The target is a bacterial BolA family transcriptional regulator.

Target sequence: MTAQSQATKTAIERKIKTDLDAIHVEVEDDSWKHAGHAGAVAGGGHFTLVVVSPKFEGLNPLDRRRLVFSILQSEMQGEIHALTVRTLSPSEWTP

Starting nanobody (VHH), numbered sequentially along the chain: QVQLVESGGGLVQPGGRLRLSCAASGFTSSGVPMQWYRQSPGTERELVAAIFGGGINTDYGDSVKGRFTISRDNAKTTVYLEMNSLKPEDTATYYCSAFLGGRDYWGRGTQVTVSS

The predicted pose of the binder on its target:
Amino acid sequence: MTAQSQATKTAIERKIKTDLDAIHVEVEDDSWKHAGHAGAVAGGGHFTLVVVSPKFEGLNPLDRRRLVFSILQSEMQGEIHALTVRTLSPSEWTP
Amino acid sequence: QVQLVESGGGLVQPGGRLRLSCAASGFTSSGVPMQWYRQSPGTERELVAAIFGGGINTDYGDSVKGRFTISRDNAKTTVYLEMNSLKPEDTATYYCSAFLGGRDYWGRGTQVTVSS
Repeated sequence: MTAQSQATKTAIERKIKTDLDAIHVEVEDDSWKHAGHAGAVAGGGHFTLVVVSPKFEGLNPLDRRRLVFSILQSEMQGEIHALTVRTLSPSEWTP
Repeated sequence: QVQLVESGGGLVQPGGRLRLSCAASGFTSSGVPMQWYRQSPGTERELVAAIFGGGINTDYGDSVKGRFTISRDNAKTTVYLEMNSLKPEDTATYYCSAFLGGRDYWGRGTQVTVSS
């Protein structure tokens, strides 16, 4: 894991915890799963995010995803090439 | 001052194609979740397509999967909907929306009519 990847993960964690009052956040850099013979892949990484937040209660999957992507708007312009998101309310989550 | 202006609607025959555009202004639109919805008289608005981030993450309504494609040009602050293989059932007013600051902002809509 590179220093840039760690910085990106930390930024995602901080923003998501703060803006969604998340009770659980997991971030993984999955860029290696997409590595191939692709010298044309421009910067940014592929990340998987799991978020448990009380703000997701009563929201459908589209609305939950919109919240996450709106919070990470600036990171999606550079550091995050692609983001896979799993969103759970506290009632849906079994630790 | 958020403004969304749709264009490209019109009358088309079944099996035809249209490309809708949504010009966004009054905010930094790159990375903002953007959507296309449609509504026929007497019905609720239904999701047609949504695009997230830089444009890789997308969602589609079941009735348009494989026929419609949403995309964005962040340099021009524009979101597009390519509509292929149009059917009479696609007749509706099409609305662009932006999800910004926890709120939905809407354009005025553009009419698409598919007439057999």

All structures and binding effects described here are computed, and none has been measured.

The first candidate carries F52Y in the binder's CDR2 and gives a predicted gain over the starting design. The phenylalanine lies against target L62, R65, R66 and F69, whereas the tyrosine keeps only R66 and F69. Binder S30 also loses its backbone hydrogen bond to target Q73, and binder P33 its contact with target R66. The added hydroxyl may suit a partly polar surface, but the contacts do not explain the gain. This candidate becomes the template, the design on which further replacements are made.

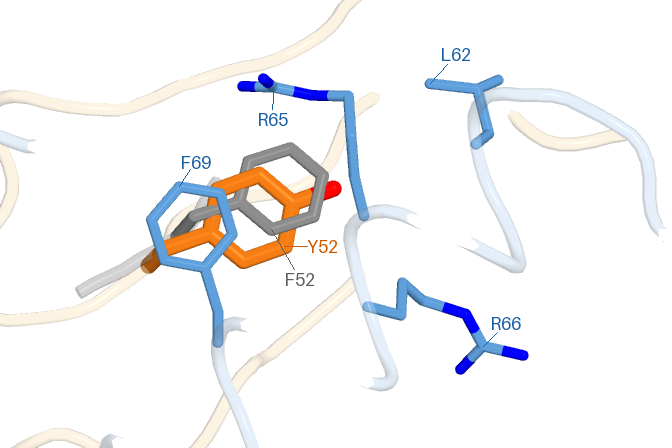
F52Y beside target L62, R65, R66 and F69, with the old side chain in gray, the new one in orange and target residues in blue. Dashes in these pictures mark polar contacts in a single prediction; only those that persist from model to model count as bonds in the text.

N57Y, also in CDR2, comes out behind the template in the prediction. The asparagine rests on target F69 and hydrogen-bonds to the backbone of L83 in a target strand. Tyrosine still bonds to L83 and reaches target M76, A82 and the H81 backbone, but leaves F69. Binder P33 also parts from F69, and binder I56 from H81, suggesting that the new contacts do not repay the disturbed packing.

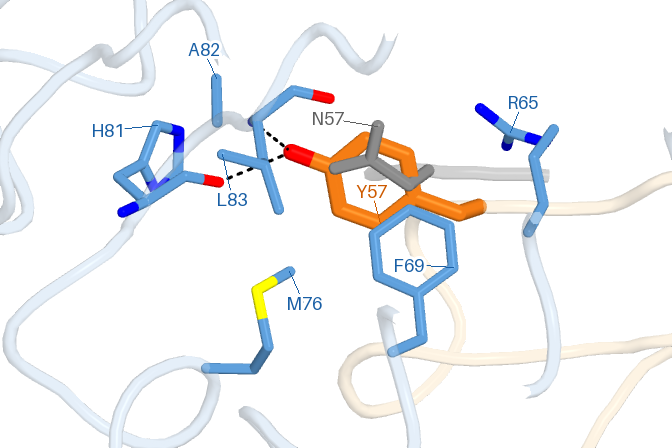
N57Y with target F69, M76, H81, A82 and L83.

Y52S in CDR2 brings a large predicted loss. The tyrosine covers target R66 and F69, and with serine the complex can no longer be modelled reliably. A hydroxyl without the ring is probably too small to cover this helical surface.

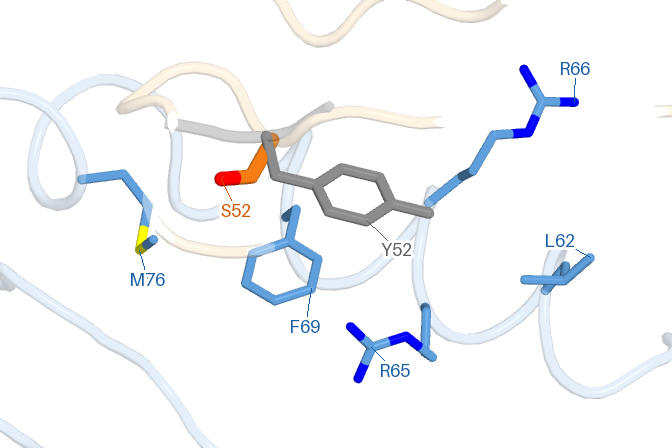
Y52S laid onto the template's pose, near target R65, R66 and F69.

With I56V in CDR2, the prediction is essentially unchanged. Isoleucine contacts target H81, and the shorter valine contacts both H81 and A82. Either branched hydrophobic side chain seems adequate here, and the template keeps I56.

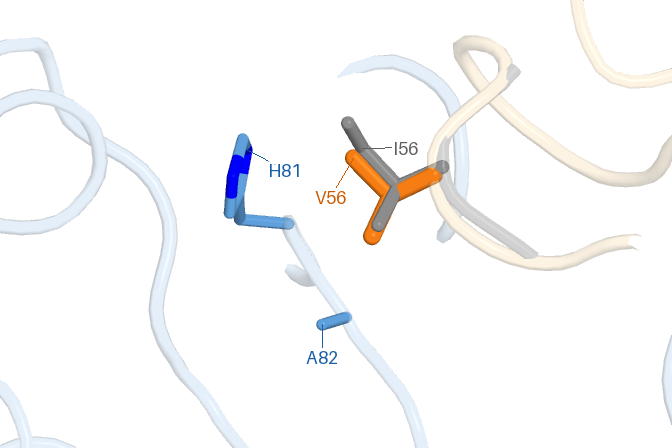
I56V next to target H81 and A82.

The CDR1 replacement V32M comes out ahead in the prediction. Both side chains only graze target Q73, and the differences lie elsewhere. Binder S29 gains a hydrogen bond to Q73, binder P33 returns to target R66, and binder G54 forms a backbone-to-backbone hydrogen bond with target M76, while binder S30 loses its backbone bond to target Q77. Methionine may therefore act indirectly, by changing how the loops sit. V32M joins F52Y in the template.

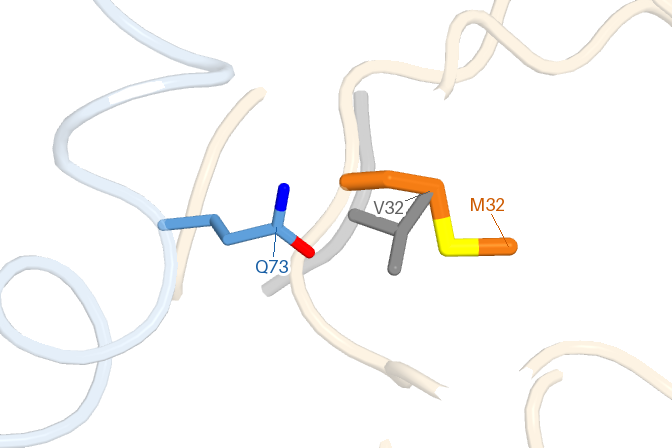
V32M near target Q73.

G31Y, one position earlier in CDR1, yields a predicted gain. Glycine has no side chain and scarcely reaches target Q73 and Q77, whereas tyrosine spreads across Q73, M76 and Q77. Covering this helical patch with a broad ring appears to outweigh the loss of binder S30's hydrogen bond to Q77 and of the links from binder G54 and N57 to M76. The replacement is carried forward.

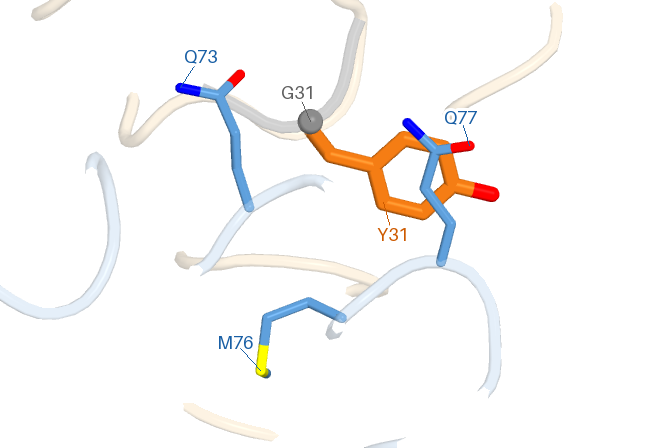
G31Y with target Q73, M76 and Q77.

Q35F in CDR1 falls far behind the new template in the prediction. Either residue contacts target R66, but with phenylalanine binder Y52 loses that arginine, and the template's hydrogen bond from the M32 backbone to target Q73 disappears. A rigid ring in place of a flexible amide may unsettle the fit around R66.

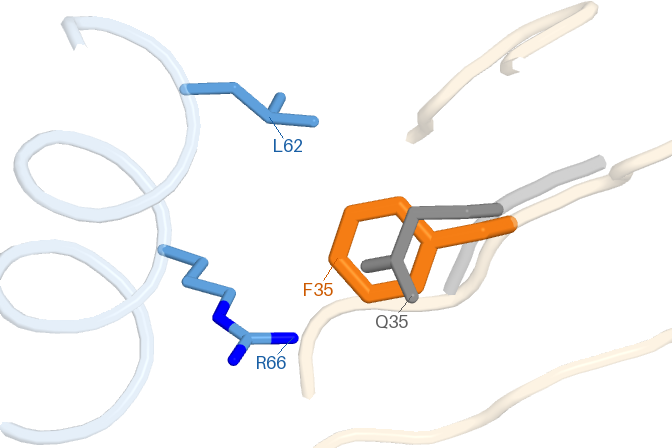
Q35F beside target L62 and R66.

The candidate with G101N in CDR3 is about level with the template in the prediction. Glycine and asparagine alike only brush target S70, so the added amide apparently finds no useful partner. G101 is retained.

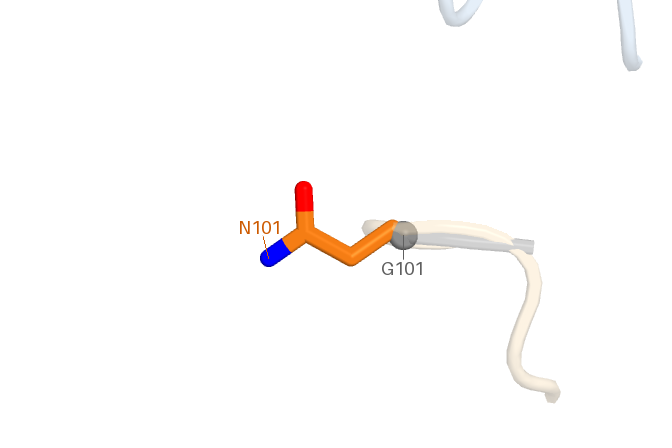
G101N, with no target residue close enough to be drawn.

L100I, its neighbour in CDR3, makes no appreciable predicted difference. A marginal contact with target Q73 gives way to a marginal one with target S70. The branching of this side chain probably matters little at the rim of the interface, and the template keeps leucine.

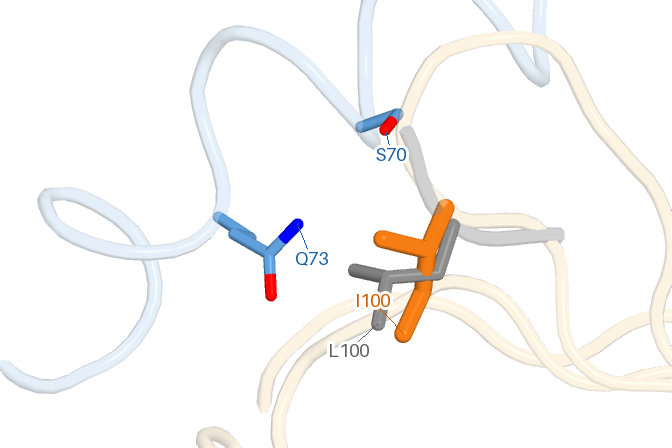
L100I near target S70 and Q73.

For Y52L in CDR2, the predicted loss is large. Tyrosine sits against target R66 and F69, while the leucine candidate has no dependable modelled placement. Hydrophobicity alone seems insufficient where a flat ring can meet both an arginine and a phenylalanine.

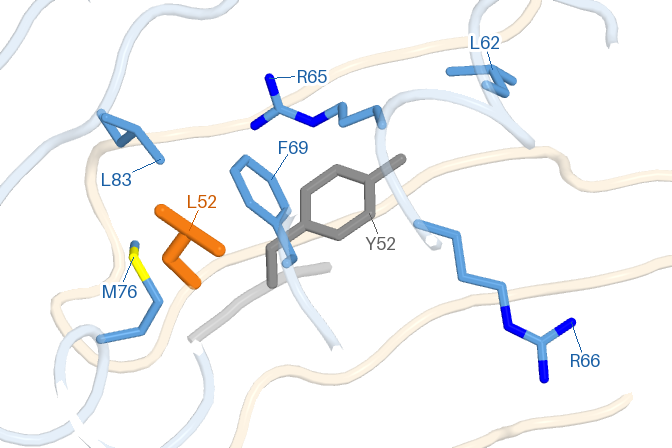
Y52L among target L62, R65, R66 and F69.

S29L in CDR1 comes out far behind in the prediction. Serine hydrogen-bonds to target Q73, but leucine has no polar group to offer and makes no lasting target contact. Binder Y31 and M32 also lose their hold on Q73. New hydrogen bonds, from the binder's S30 backbone to Q73 and from binder Q35 to target R66, evidently do not compensate.

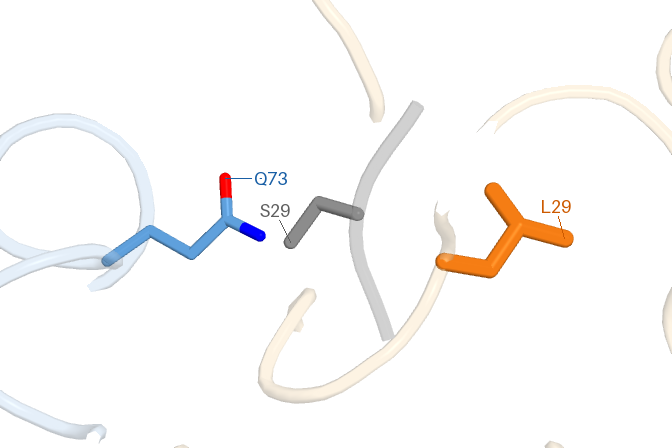
S29L beside target Q73.

A50W in CDR2 produces a large predicted loss. Alanine only just reaches target L62, and with tryptophan no reliable binding arrangement emerges. The bulky indole probably does not fit, so a lightly contacting residue need not have free space around it.

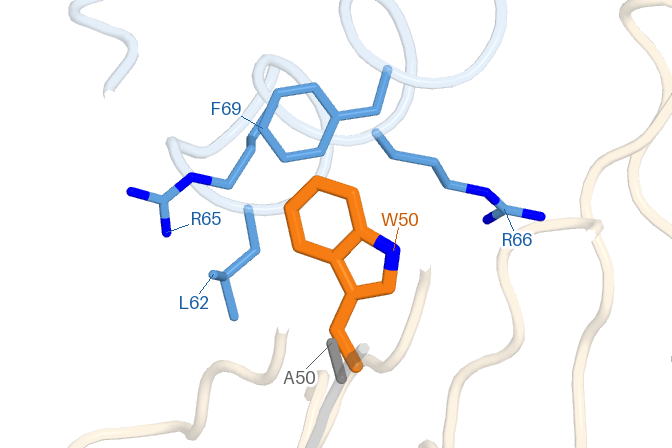
A50W with target L62, R65, R66 and F69.

Y31S in CDR1 puts the candidate far behind in the prediction. Serine hydrogen-bonds to target Q77 and the Q73 backbone, but of the ring's packing against target Q73, M76 and Q77 it keeps only Q77. Binder M32 loses its backbone bond to Q73, and binder P33 its contact with target R66. Surface coverage seems to matter more here than added hydrogen bonds.

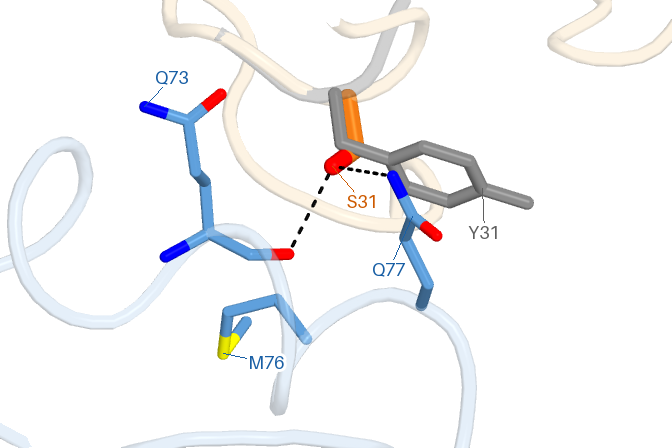
Y31S next to target Q73, M76 and Q77.

At the same position, Y31M gives a large predicted loss. Methionine touches target Q77 but not Q73 or M76, and the backbone bond from binder M32 to Q73 is again absent. A long, flexible side chain apparently cannot stand in for the broad ring.

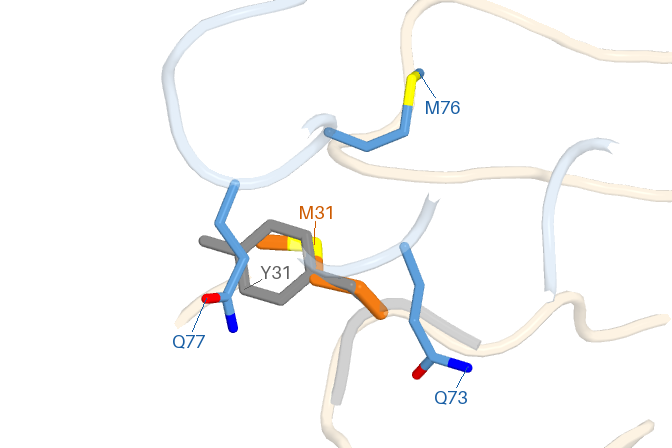
Y31M with target Q73, M76 and Q77.

The CDR2 replacement G53M comes out far behind in the prediction. Glycine merely skims target M76, whereas methionine reaches target F69 and I80, and binder I56 loses the contact it makes with target A82 in the current template. The added packing does not account for the result, though a side chain here may crowd the loop or disfavor a backbone shape that glycine allows.

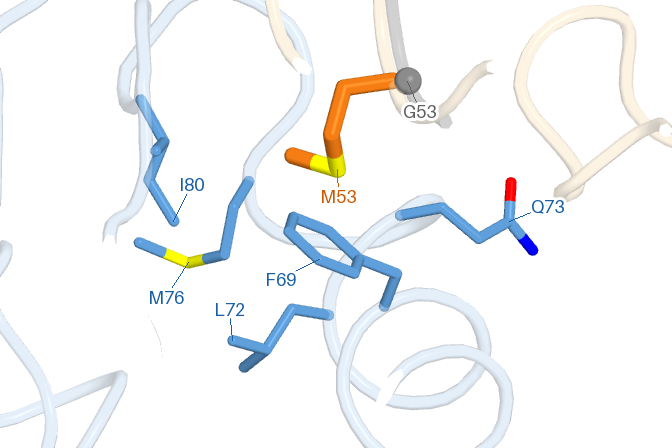
G53M among target F69, M76 and I80.

F99V in CDR3 leads to a large predicted loss. Phenylalanine spans R66, L67 and S70 on a target helix, while the much shorter valine hardly reaches S70. Binder Y37 gains a hydrogen bond to R66, but binder P33 leaves that residue and binder M32 loses its backbone bond to target Q73. The ring's reach is probably what is missed.

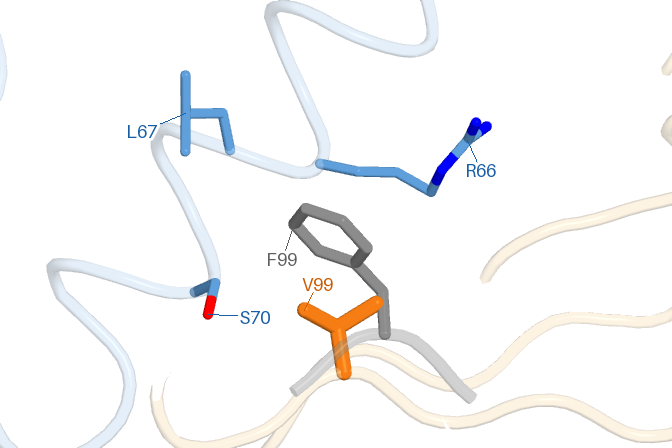
F99V beside target R66, L67 and S70.

With S29I in CDR1, the candidate is far behind in the prediction. Like leucine, isoleucine gives up the serine's hydrogen bond to target Q73 and finds no stable contact in return. Binder M32 also loses its bond to Q73, and binder P33 its packing against target R66. Together, these candidates suggest that the position needs a small polar side chain.

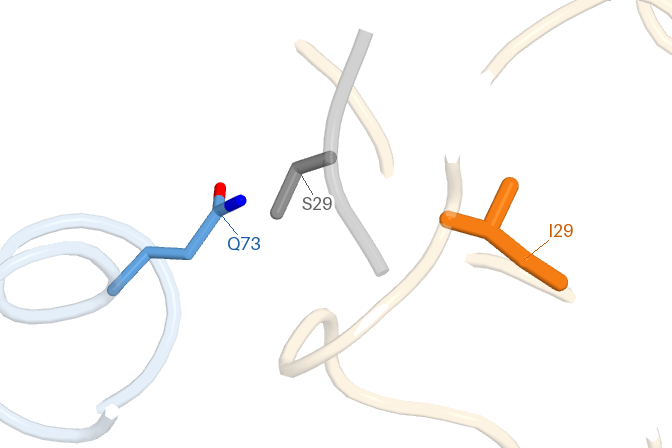
S29I near target Q73.

Y31V in CDR1 results in a large predicted loss. Valine keeps target Q73 and Q77 but misses M76, and the bond from binder M32 to Q73 is lost, although binder Y52 picks up target R65. Serine, methionine and valine all forfeit both M76 and that backbone bond, which suggests that tyrosine covers the patch and also helps position CDR1.

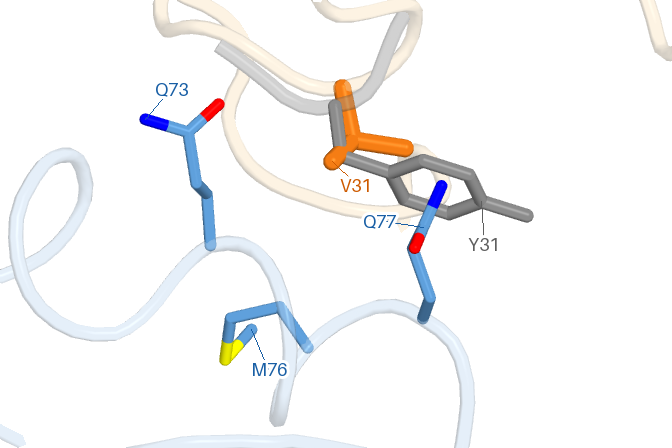
Y31V beside target Q73, M76 and Q77.

Y52M in CDR2 comes out far behind in the prediction. Without the tyrosine against target R66 and F69, the binder cannot be placed with confidence. Of the residues tried here, only phenylalanine and tyrosine support a defined complex, pointing to a need for an aromatic ring.

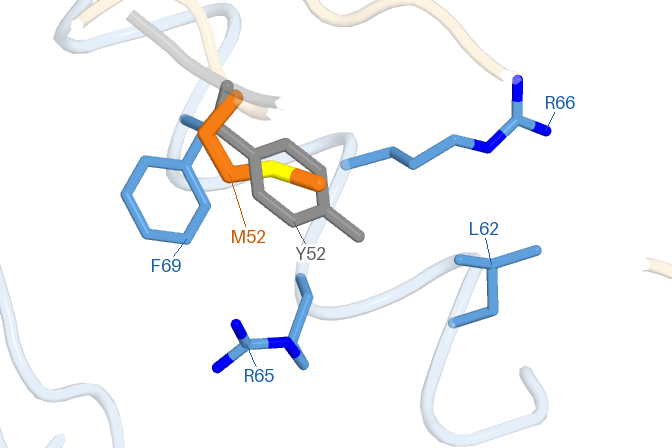
Y52M laid onto the template's pose, near target L62, R65, R66 and F69.

The best design overall is G31Y/V32M/F52Y, which shows a large predicted gain over the start and has a confidently modelled interface.

Final sequence: QVQLVESGGGLVQPGGRLRLSCAASGFTSSYMPMQWYRQSPGTERELVAAIYGGGINTDYGDSVKGRFTISRDNAKTTVYLEMNSLKPEDTATYYCSAFLGGRDYWGRGTQVTVSS

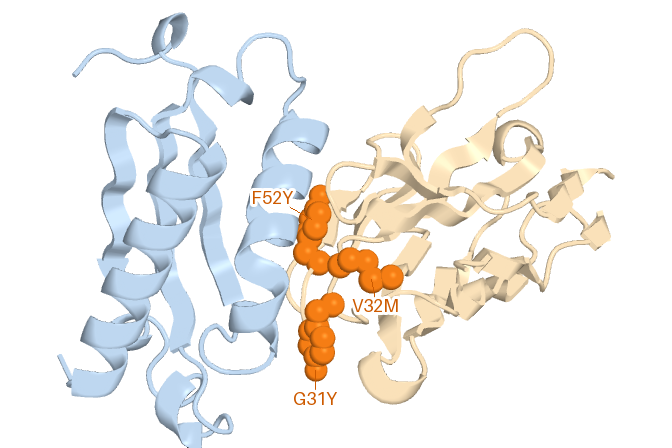
The whole final complex, with the target in pale blue, the binder in pale orange and the side chains of G31Y/V32M/F52Y as orange spheres.

The predictions favor a binder that lays aromatic rings on the target's helices: Y31 on target Q73, M76 and Q77, Y52 on target R66 and F69, and F99 on target R66, L67 and S70. Around the rings they favor small polar side chains, with binder S29 bonding to target Q73 and binder N57 to the backbone of target L83. Methionine is preferred to valine at binder position 32, whose backbone also bonds to Q73. Binder D59 and D104 form salt bridges with target R65 and R66, respectively, and binder P33 and L47 add packing, although none of these was varied. Binder positions 56, 100 and 101 tolerate the modest replacements tried. The predictions disfavor removing a ring at binder position 31, 52 or 99, placing a branched hydrophobic residue at 29, and adding bulk at 35, 50, 53 or 57, even where the larger side chain makes new contacts.